User: What surface does this 66-residue minibinder cover on its target, a bacterial transcriptional regulator of the HxlR family?

Target: MQKETNAPGGEGGHGRMGGPATPCGREQASMRTSEERPGGACTLKTLGGREYYCTIELCLQVIGGKWKPIILWRLHMEGVRRFGELKRAMPNITQKMLTQQLRELEADGMVSRHVHPEVPPRVEYALTPLGESVIPILERMCGWGREFERRFAPDEDAVGF

Starting binder: MPSSEEIIKILEAAIKYVEEKIEEVEEKKKKAKGKEKEKYEEELDDLYDQDNYLWYALEDEKKKAQ

Structure prediction before any mutation:
């Protein structure tokens, strides 16, 4: 009879996702069962050259960082975008960095890139179905961010009072 | 036929030129209004696409050189 968990993987500010001292706690689409036990300590996993102990780490490697969530969100809200339209929407990113971020998202199957063979070429990006599947997560992050902002922003009523 | 090293140098020079042009047109756009600003935005869209295309080509060529 065994346990599992490593599910108890969450500690640190996690809700269900963080977990215990071992980092293998996880929230999965599939059920956690006794067969799915992190062997006491989490086992290092690899996928396509990436190494991780829990799927939250994998998630962050795919969609984490300063720019990738913002890129995905803008493509969701605005639809197919030309590269320059994305650059103008994100003025603090350099062209080199934006290209690199998009290339990584494309390699992970999150966005599609279409090069129209004009002269000069026209480059457009769109979310893939996999990219769209992340949007509910980003919506939840946005909601959490609004609550955080409300909790710690200067209270205008306090000031106005 | 040019070597990968020669192709990389050509692509790097093209990127430098396009990015310098982008900076120049961005400054002109900041000062422009109305239809002139729209003209610079269209020019920038083309330059940004060229920049994106050239970076892909450069990275692809570097992969072939490995």
């Amino acid at each position: 009879m065994q346990k599992e968990t490593n599910a108890p993987g969450g500690e640190g500010g996690h809700g269900r996702m963080g977990g215990p001292a071992t980092p293998c706690g996880r929230e999965q689409a599939s059920m956690r069962t006794s067969e799915e036990r992190p062997g006491g300590a989490c086992t290092l996993k690899t996928l396509g050259g990436r190494e991780y102990y829990c799927t939250i780490e994998l998630c962050l490697q795919v969609i984490g960082g300063k720019w990738k969530p913002i890129i995905l969100w803008r493509l969701h809200m605005e639809g197919v975008r030309r590269f320059g339209e994305l650059k103008r929407a994100m003025p603090n990113i350099t062209q080199k960095m934006l290209t690199q971020q998009l290339r990584e998202l494309e390699a992970d199957g999150m966005v599609s890139r279409h090069v129209h063979p004009e002269v000069p070429p026209r480059v457009e990006y769109a979310l893939t179905p996999l990219g769209e599947s992340v949007i509910p997560i980003l919506e939840r992050m946005c909601g959490w961010g609004r609550e955080f902002e409300r909790r710690f922003a200067p209270d205008e009523d306090a000031v106005g009072f | 036929m040019p070597s990968s090293e020669e192709i990389i140098k050509i692509l790097e020079a093209a990127i430098k030129y396009v990015e310098e042009k982008i900076e120049e047109v961005e400054e002109k756009k900041k000062k422009a209004k109305g239809k002139e600003k729209e003209k610079y935005e269209e020019e920038l869209d083309d330059l940004y696409d060229q920049d994106n295309y050239l970076w892909y080509a450069l990275e692809d060529e570097k992969k072939k050189a490995q």

Reply: It covers an arginine-rich patch of helices, strands and loops. Along the binder's second helix, Asp45 pairs with target Arg88, Asp46 and Asp49 with Arg82, and Asp60 with Arg103. Binder Asn52 hydrogen-bonds to target Thr99, Arg113 and Tyr125, with aromatic side chains on either side. All structures and outcomes here are inferred from computed predictions, not measured.

Every swap is in the binder, and residues numbered above 66 are the target's. Each mutant is compared with the baseline, the best design so far.

User: Would a mutant with tyrosine in place of Asp45 and isoleucine in place of Asn52 bind less well than the start?

Reply: Yes, it is predicted to bind far less well. No reliable bound arrangement emerges, so the new contacts are unknown. Losing the Arg88 salt bridge or Asn52's hydrogen bonds could each be responsible.

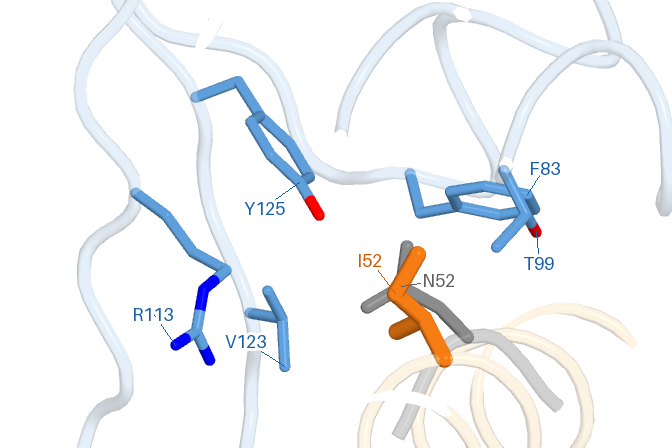
Isoleucine in place of Asn52 near target Phe83, Thr99, Arg113 and Tyr125, with the old side chain gray, the new orange and target residues blue. Each close-up shows one of several predicted models, with close polar atoms joined by dashes; the description keeps to bonds found in a majority of the models.

User: What happens to binding with threonine in place of Asp51?

Reply: Predicted binding increases, and this becomes the baseline. Aspartate only grazes target Gln95, whereas threonine rests against it, and binder Asp49 gains a hydrogen bond to the Gly84 backbone. A neutral, methyl-bearing side chain may seat the helix better.

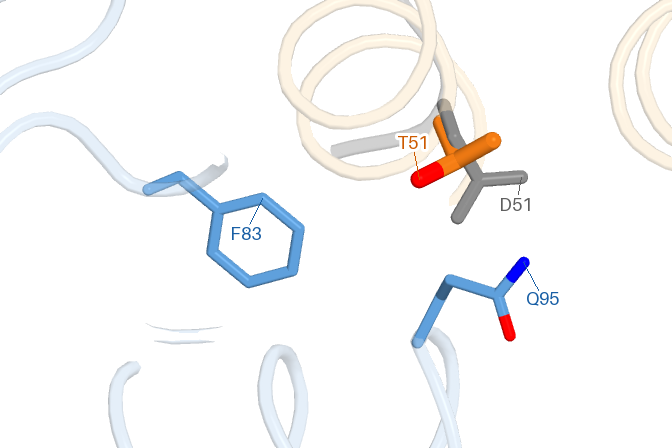
Threonine in place of Asp51, beside target Phe83 and Gln95.

User: Do glutamine in place of Asp46 and tryptophan in place of Asp49 strengthen or weaken the complex?

Reply: They weaken the modelled complex greatly, leaving the binder's placement uncertain. Both acids that paired with target Arg82 are gone, and tryptophan is probably too bulky where Asp49 met the target backbone.

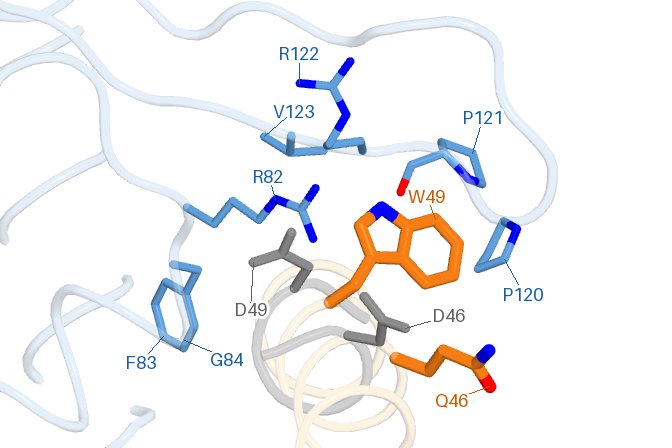
Glutamine in place of Asp46 and tryptophan in place of Asp49, near target Arg82, Gly84 and Val123.

User: Is valine in place of Asp46, with glutamine in place of Asn52, predicted to strengthen or weaken binding?

Reply: Neither; predicted binding stays about the same, so the baseline stands. Val46 trades the Arg82 salt bridge for contact with target Pro120, while binder Asp45 picks up Arg82, perhaps compensating. Gln52 still touches Phe83 and bonds to Arg113, but no longer to Thr99 or Tyr125.

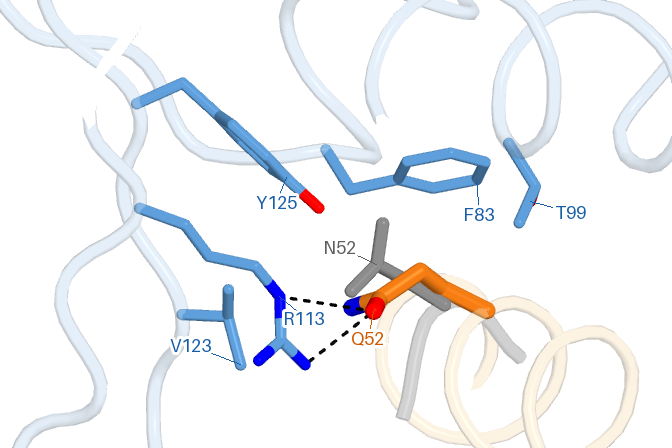
Glutamine in place of Asn52, among target Phe83, Thr99, Arg113 and Tyr125.

User: How does valine in place of Asn52 compare with the baseline in affinity?

Reply: Its predicted affinity falls far short. Valine lies against target Phe83 and Val123 but cannot form asparagine's side-chain hydrogen bonds. Nonpolar contact apparently cannot make up for leaving Thr99, Arg113 and Tyr125 without that partner.

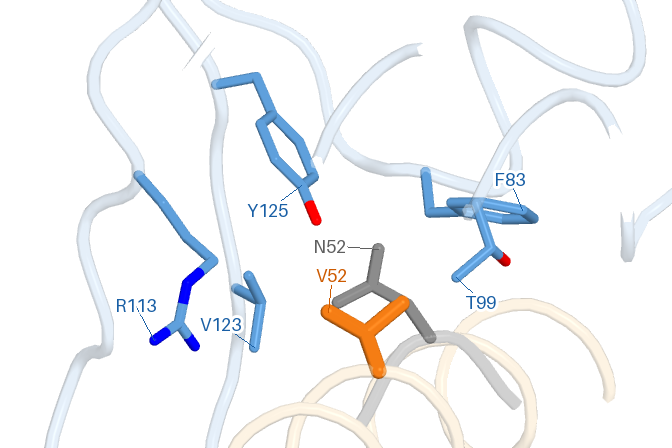
Valine in place of Asn52, with target Phe83, Thr99, Arg113, Val123 and Tyr125.

User: Would a mutant with tryptophan in place of Asp46 and leucine in place of Asp49 bind less well?

Reply: Yes, far less well in the prediction. Trp46 reaches target Pro120, and Leu49 meets Pro121 and Val123, but the salt bridges to Arg82 and Asp49's bonds to the backbone disappear. Those polar interactions seem worth more than the added packing.

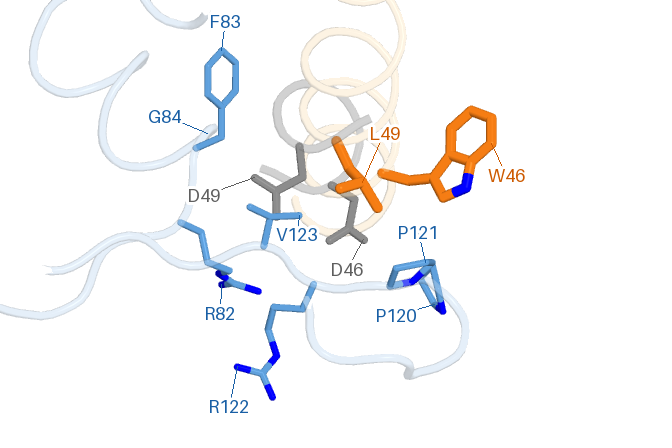
Tryptophan in place of Asp46 and leucine in place of Asp49, near target Arg82, Pro120, Pro121 and Val123.

User: Suppose I introduce phenylalanine in place of Gln50 and tryptophan in place of Tyr56. What happens?

Reply: Computed binding increases, and both swaps join the baseline. Phe50 extends glutamine's contact with target Pro120 to Pro121. Trp56 gives up tyrosine's Thr99 contact and Glu106 hydrogen bond, but keeps Arg103 and Arg113 and spreads over Leu102, Glu106 and Tyr125. Aromatic faces suit proline rings and arginine side chains, though either swap could supply the gain.

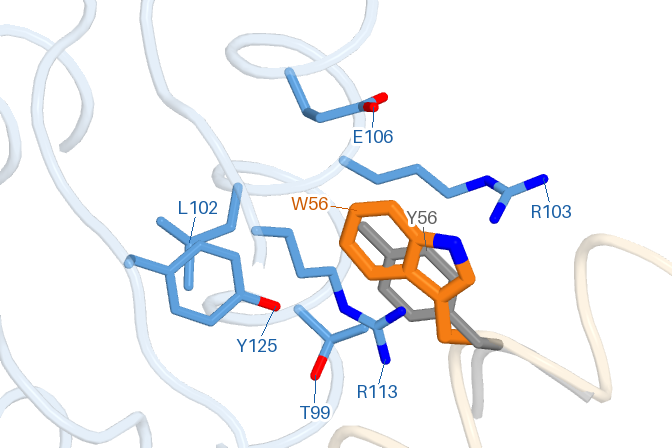
Tryptophan in place of Tyr56, among target Leu102, Arg103, Glu106, Arg113 and Tyr125.

User: Do histidine in place of Asn52 and threonine in place of Trp56 strengthen or weaken the complex?

Reply: They do neither in the prediction, and are not kept. His52 preserves the hydrogen bonds to target Thr99 and Tyr125. Thr56 covers less surface than tryptophan but takes over the bond to Arg113, which may help balance the losses.

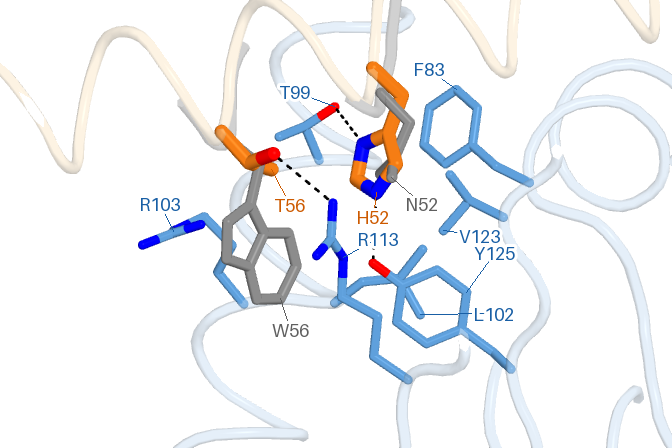
Histidine in place of Asn52 and threonine in place of Trp56, near target Thr99, Arg103, Arg113 and Tyr125.

User: Is phenylalanine in place of Asp45, with leucine in place of Asp49, predicted to strengthen or weaken binding?

Reply: It is predicted to weaken it sharply. There is no trustworthy docked structure to inspect, but stripping the acids that paired with target Arg88 and Arg82 is a plausible cause.

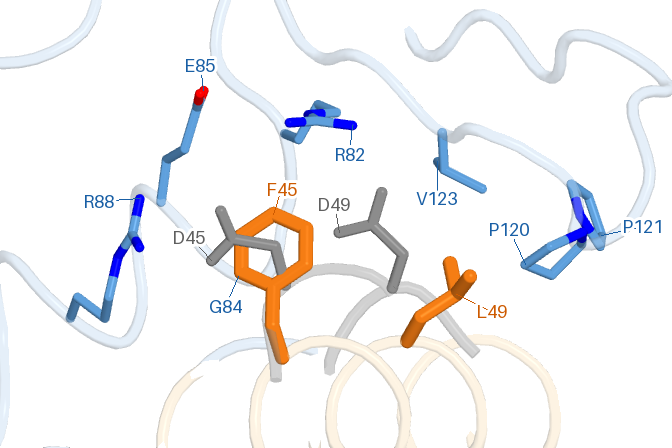
Phenylalanine in place of Asp45 and leucine in place of Asp49, near target Arg82, Arg88 and Val123.

User: How does aspartate in place of Trp56, with tryptophan in place of Asp60, compare with the baseline?

Reply: It falls far short in computed affinity. Asp56 takes over the salt bridge to target Arg103, but Trp56's broad packing is lost and Trp60 finds no lasting contact. The ring and the acid appear to need their previous positions.

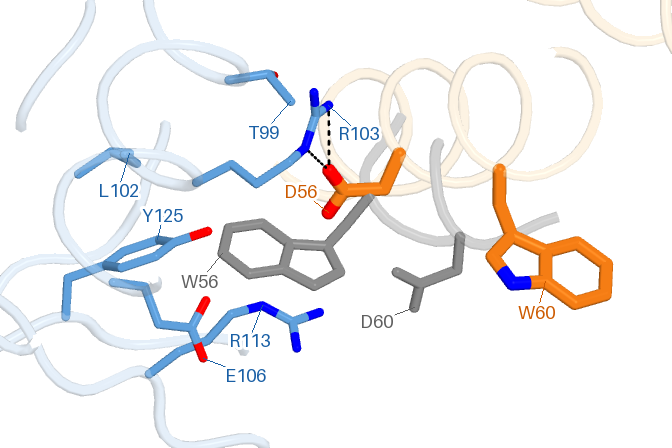
Aspartate in place of Trp56 and tryptophan in place of Asp60, near target Leu102, Arg103 and Glu106.

User: Would leucine in place of Asp49, alone, make it bind less well?

Reply: Yes, predicted binding is far weaker. Leucine touches target Pro121 and Val123 but forfeits the Arg82 salt bridge and the hydrogen bonds to the Phe83, Gly84 and Val123 backbone. Binder Asp46 also loses Arg82, and Phe50 leaves the prolines, suggesting that Asp49 anchors its neighbours.

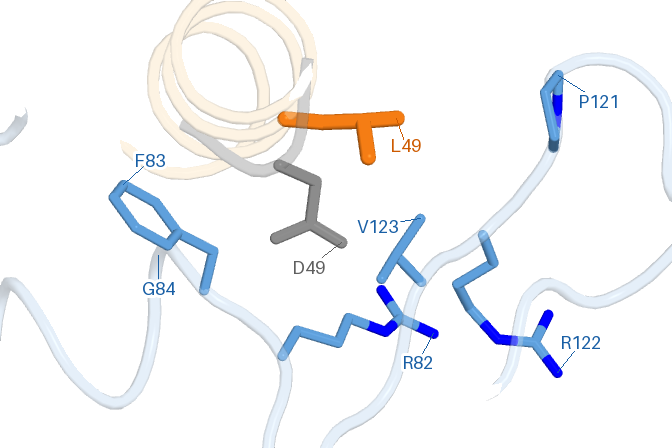
Leucine in place of Asp49, with target Arg82, Phe83, Gly84, Pro121 and Val123.

User: What happens with threonine in place of Asn52 and tryptophan in place of Tyr53?

Reply: Modelled binding decreases. Thr52 keeps target Phe83 but none of asparagine's hydrogen bonds, while Trp53 touches Val115 and Pro121 just as tyrosine does. The missing bonds are the likelier cause, although the swaps are not separated.

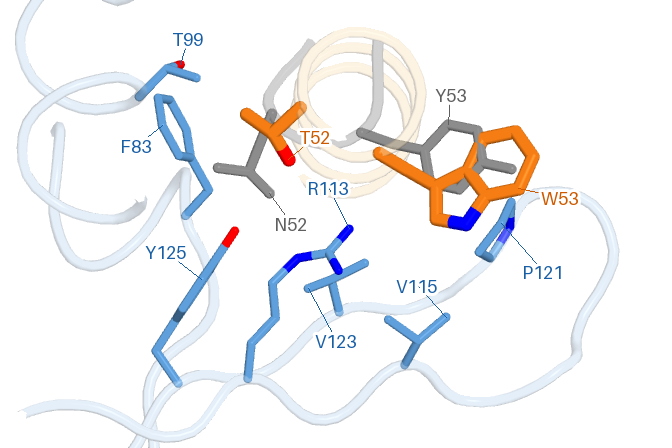
Threonine in place of Asn52 and tryptophan in place of Tyr53, near target Phe83, Val115 and Pro121.

User: Do arginine in place of Asn52 and serine in place of Lys63 strengthen or weaken the complex?

Reply: They weaken the predicted complex severely. Arg52 bonds to target Thr99 but not to Tyr125 or Arg113, whose positive charge may repel it. Ser63 removes a like charge near Arg103, yet any benefit is outweighed.

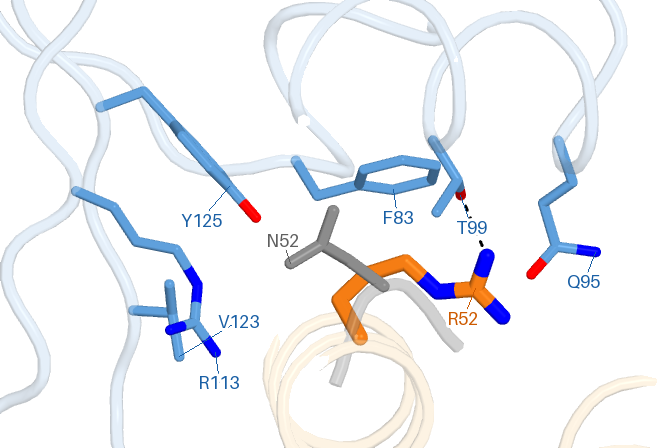
Arginine in place of Asn52, among target Phe83, Thr99, Arg113 and Tyr125.

User: Is threonine in place of Ile7, with aspartate in place of Glu41, predicted to strengthen or weaken binding?

Reply: It is predicted to strengthen it, and both swaps are carried forward. Glu41 has no stable target partner, whereas the shorter Asp41 forms a salt bridge with Arg88, which binder Tyr48 now touches too. Position 7, on the first helix, makes no persistent target contact either way, so Asp41 is the more visible explanation, though an unproven one.

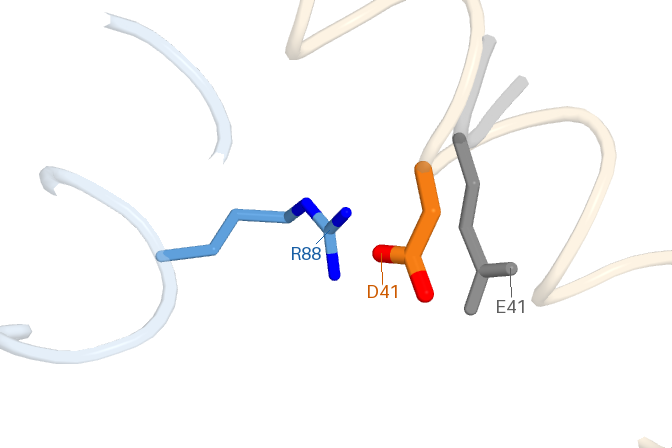
Aspartate in place of Glu41, beside target Arg88.

User: How does aspartate in place of Thr51, the original residue, compare with this baseline?

Reply: It falls far short in predicted affinity. Both residues only brush target Gln95 here, and threonine also skims Phe83, so direct contacts explain little. Binder Asp41 loses its Arg88 salt bridge and Tyr48 its Arg88 contact, hinting at an indirect effect on how the helix sits.

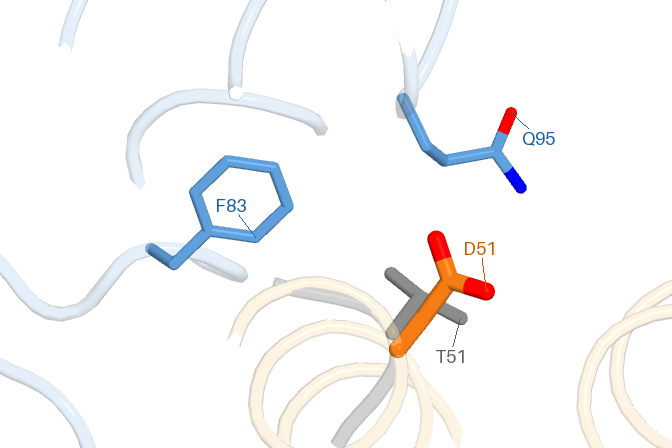
Aspartate in place of Thr51, beside target Phe83 and Gln95.

User: Would a mutant with tyrosine in place of Ile22 bind less well?

Reply: Yes, it is expected to bind far less well. Either residue on the first helix scarcely reaches target Gln95, yet binder Asp41 lets go of Arg88 and Asp45 loses a backbone hydrogen bond with Arg82. The larger ring may disturb the binder's own packing, but the contacts do not establish that.

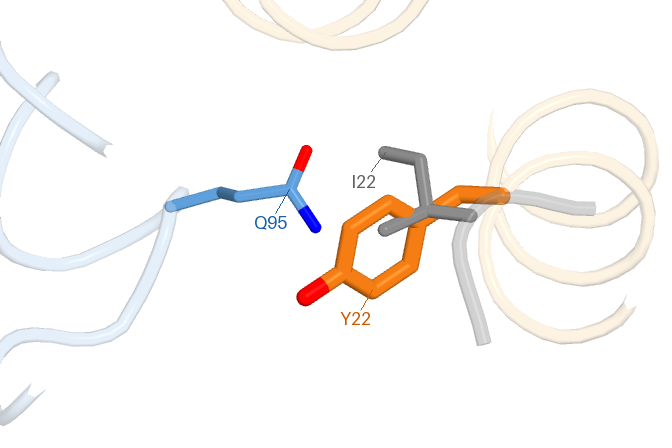
Tyrosine in place of Ile22, near target Gln95.

User: What happens with leucine in place of Asp49 on the current baseline?

Reply: Predicted binding drops steeply again. Leucine retains only target Val123, without the salt bridge or the bonds to the backbone. Binder Asp45 pairs with Arg82 instead, but Asp41 loses Arg88, so nearby acids apparently cannot stand in for Asp49.

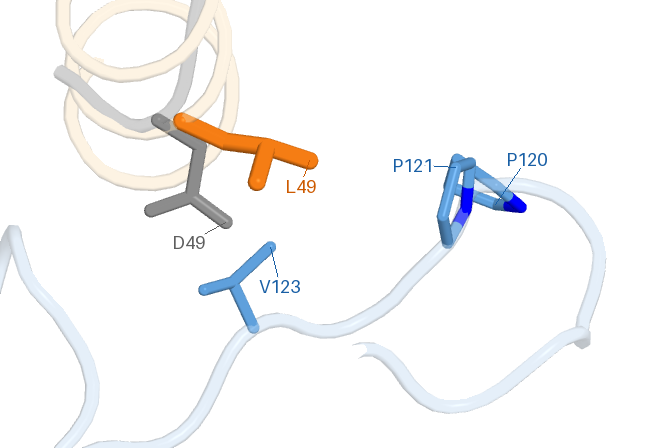
Leucine in place of Asp49, with the old binder laid onto the new pose, near target Pro120, Pro121 and Val123.

User: Which design is best overall?

Reply: The best predicted binder is: MPSSEETIKILEAAIKYVEEKIEEVEEKKKKAKGKEKEKYDEELDDLYDFTNYLWWALEDEKKKAQ

It carries threonine in place of Ile7, aspartate in place of Glu41, phenylalanine in place of Gln50, threonine in place of Asp51 and tryptophan in place of Tyr56. It is predicted to bind far better than the start, with a confidently modelled interface.

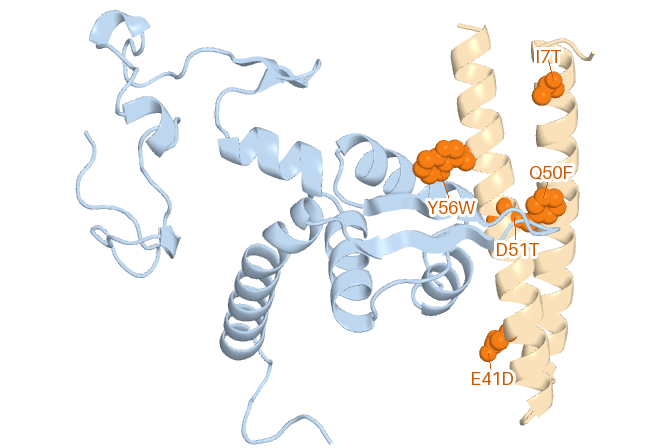
The whole final complex, target pale blue and binder pale orange, with side chains that differ from the start as orange spheres.

User: What does this target want from a binder?

Reply: The predictions favor a helix that offers acids to the target's arginines and aromatic rings around a polar centre. Binder Asp49 has the clearest role, pairing with target Arg82 while bonding to the backbone. Asp41 and Asp45 meet Arg88, and Asp60 meets Arg103, while Asp46 looks more replaceable. Position 52 favors a neutral hydrogen-bonding side chain that reaches Thr99, Arg113 or Tyr125: asparagine, or glutamine or histidine, each tolerated alongside another swap.

The favored design also sets Tyr48 against target Phe83, Phe50 and Tyr53 along the proline loop, and Trp56 against Arg103 and Arg113, and it keeps Thr51 and Ile22 despite their slight contact. The predictions argue against hydrophobic replacements for Asp49, β-branched residues or arginine at 52, aspartate at 51, tyrosine at 22, and exchanging the ring at 56 with the acid at 60.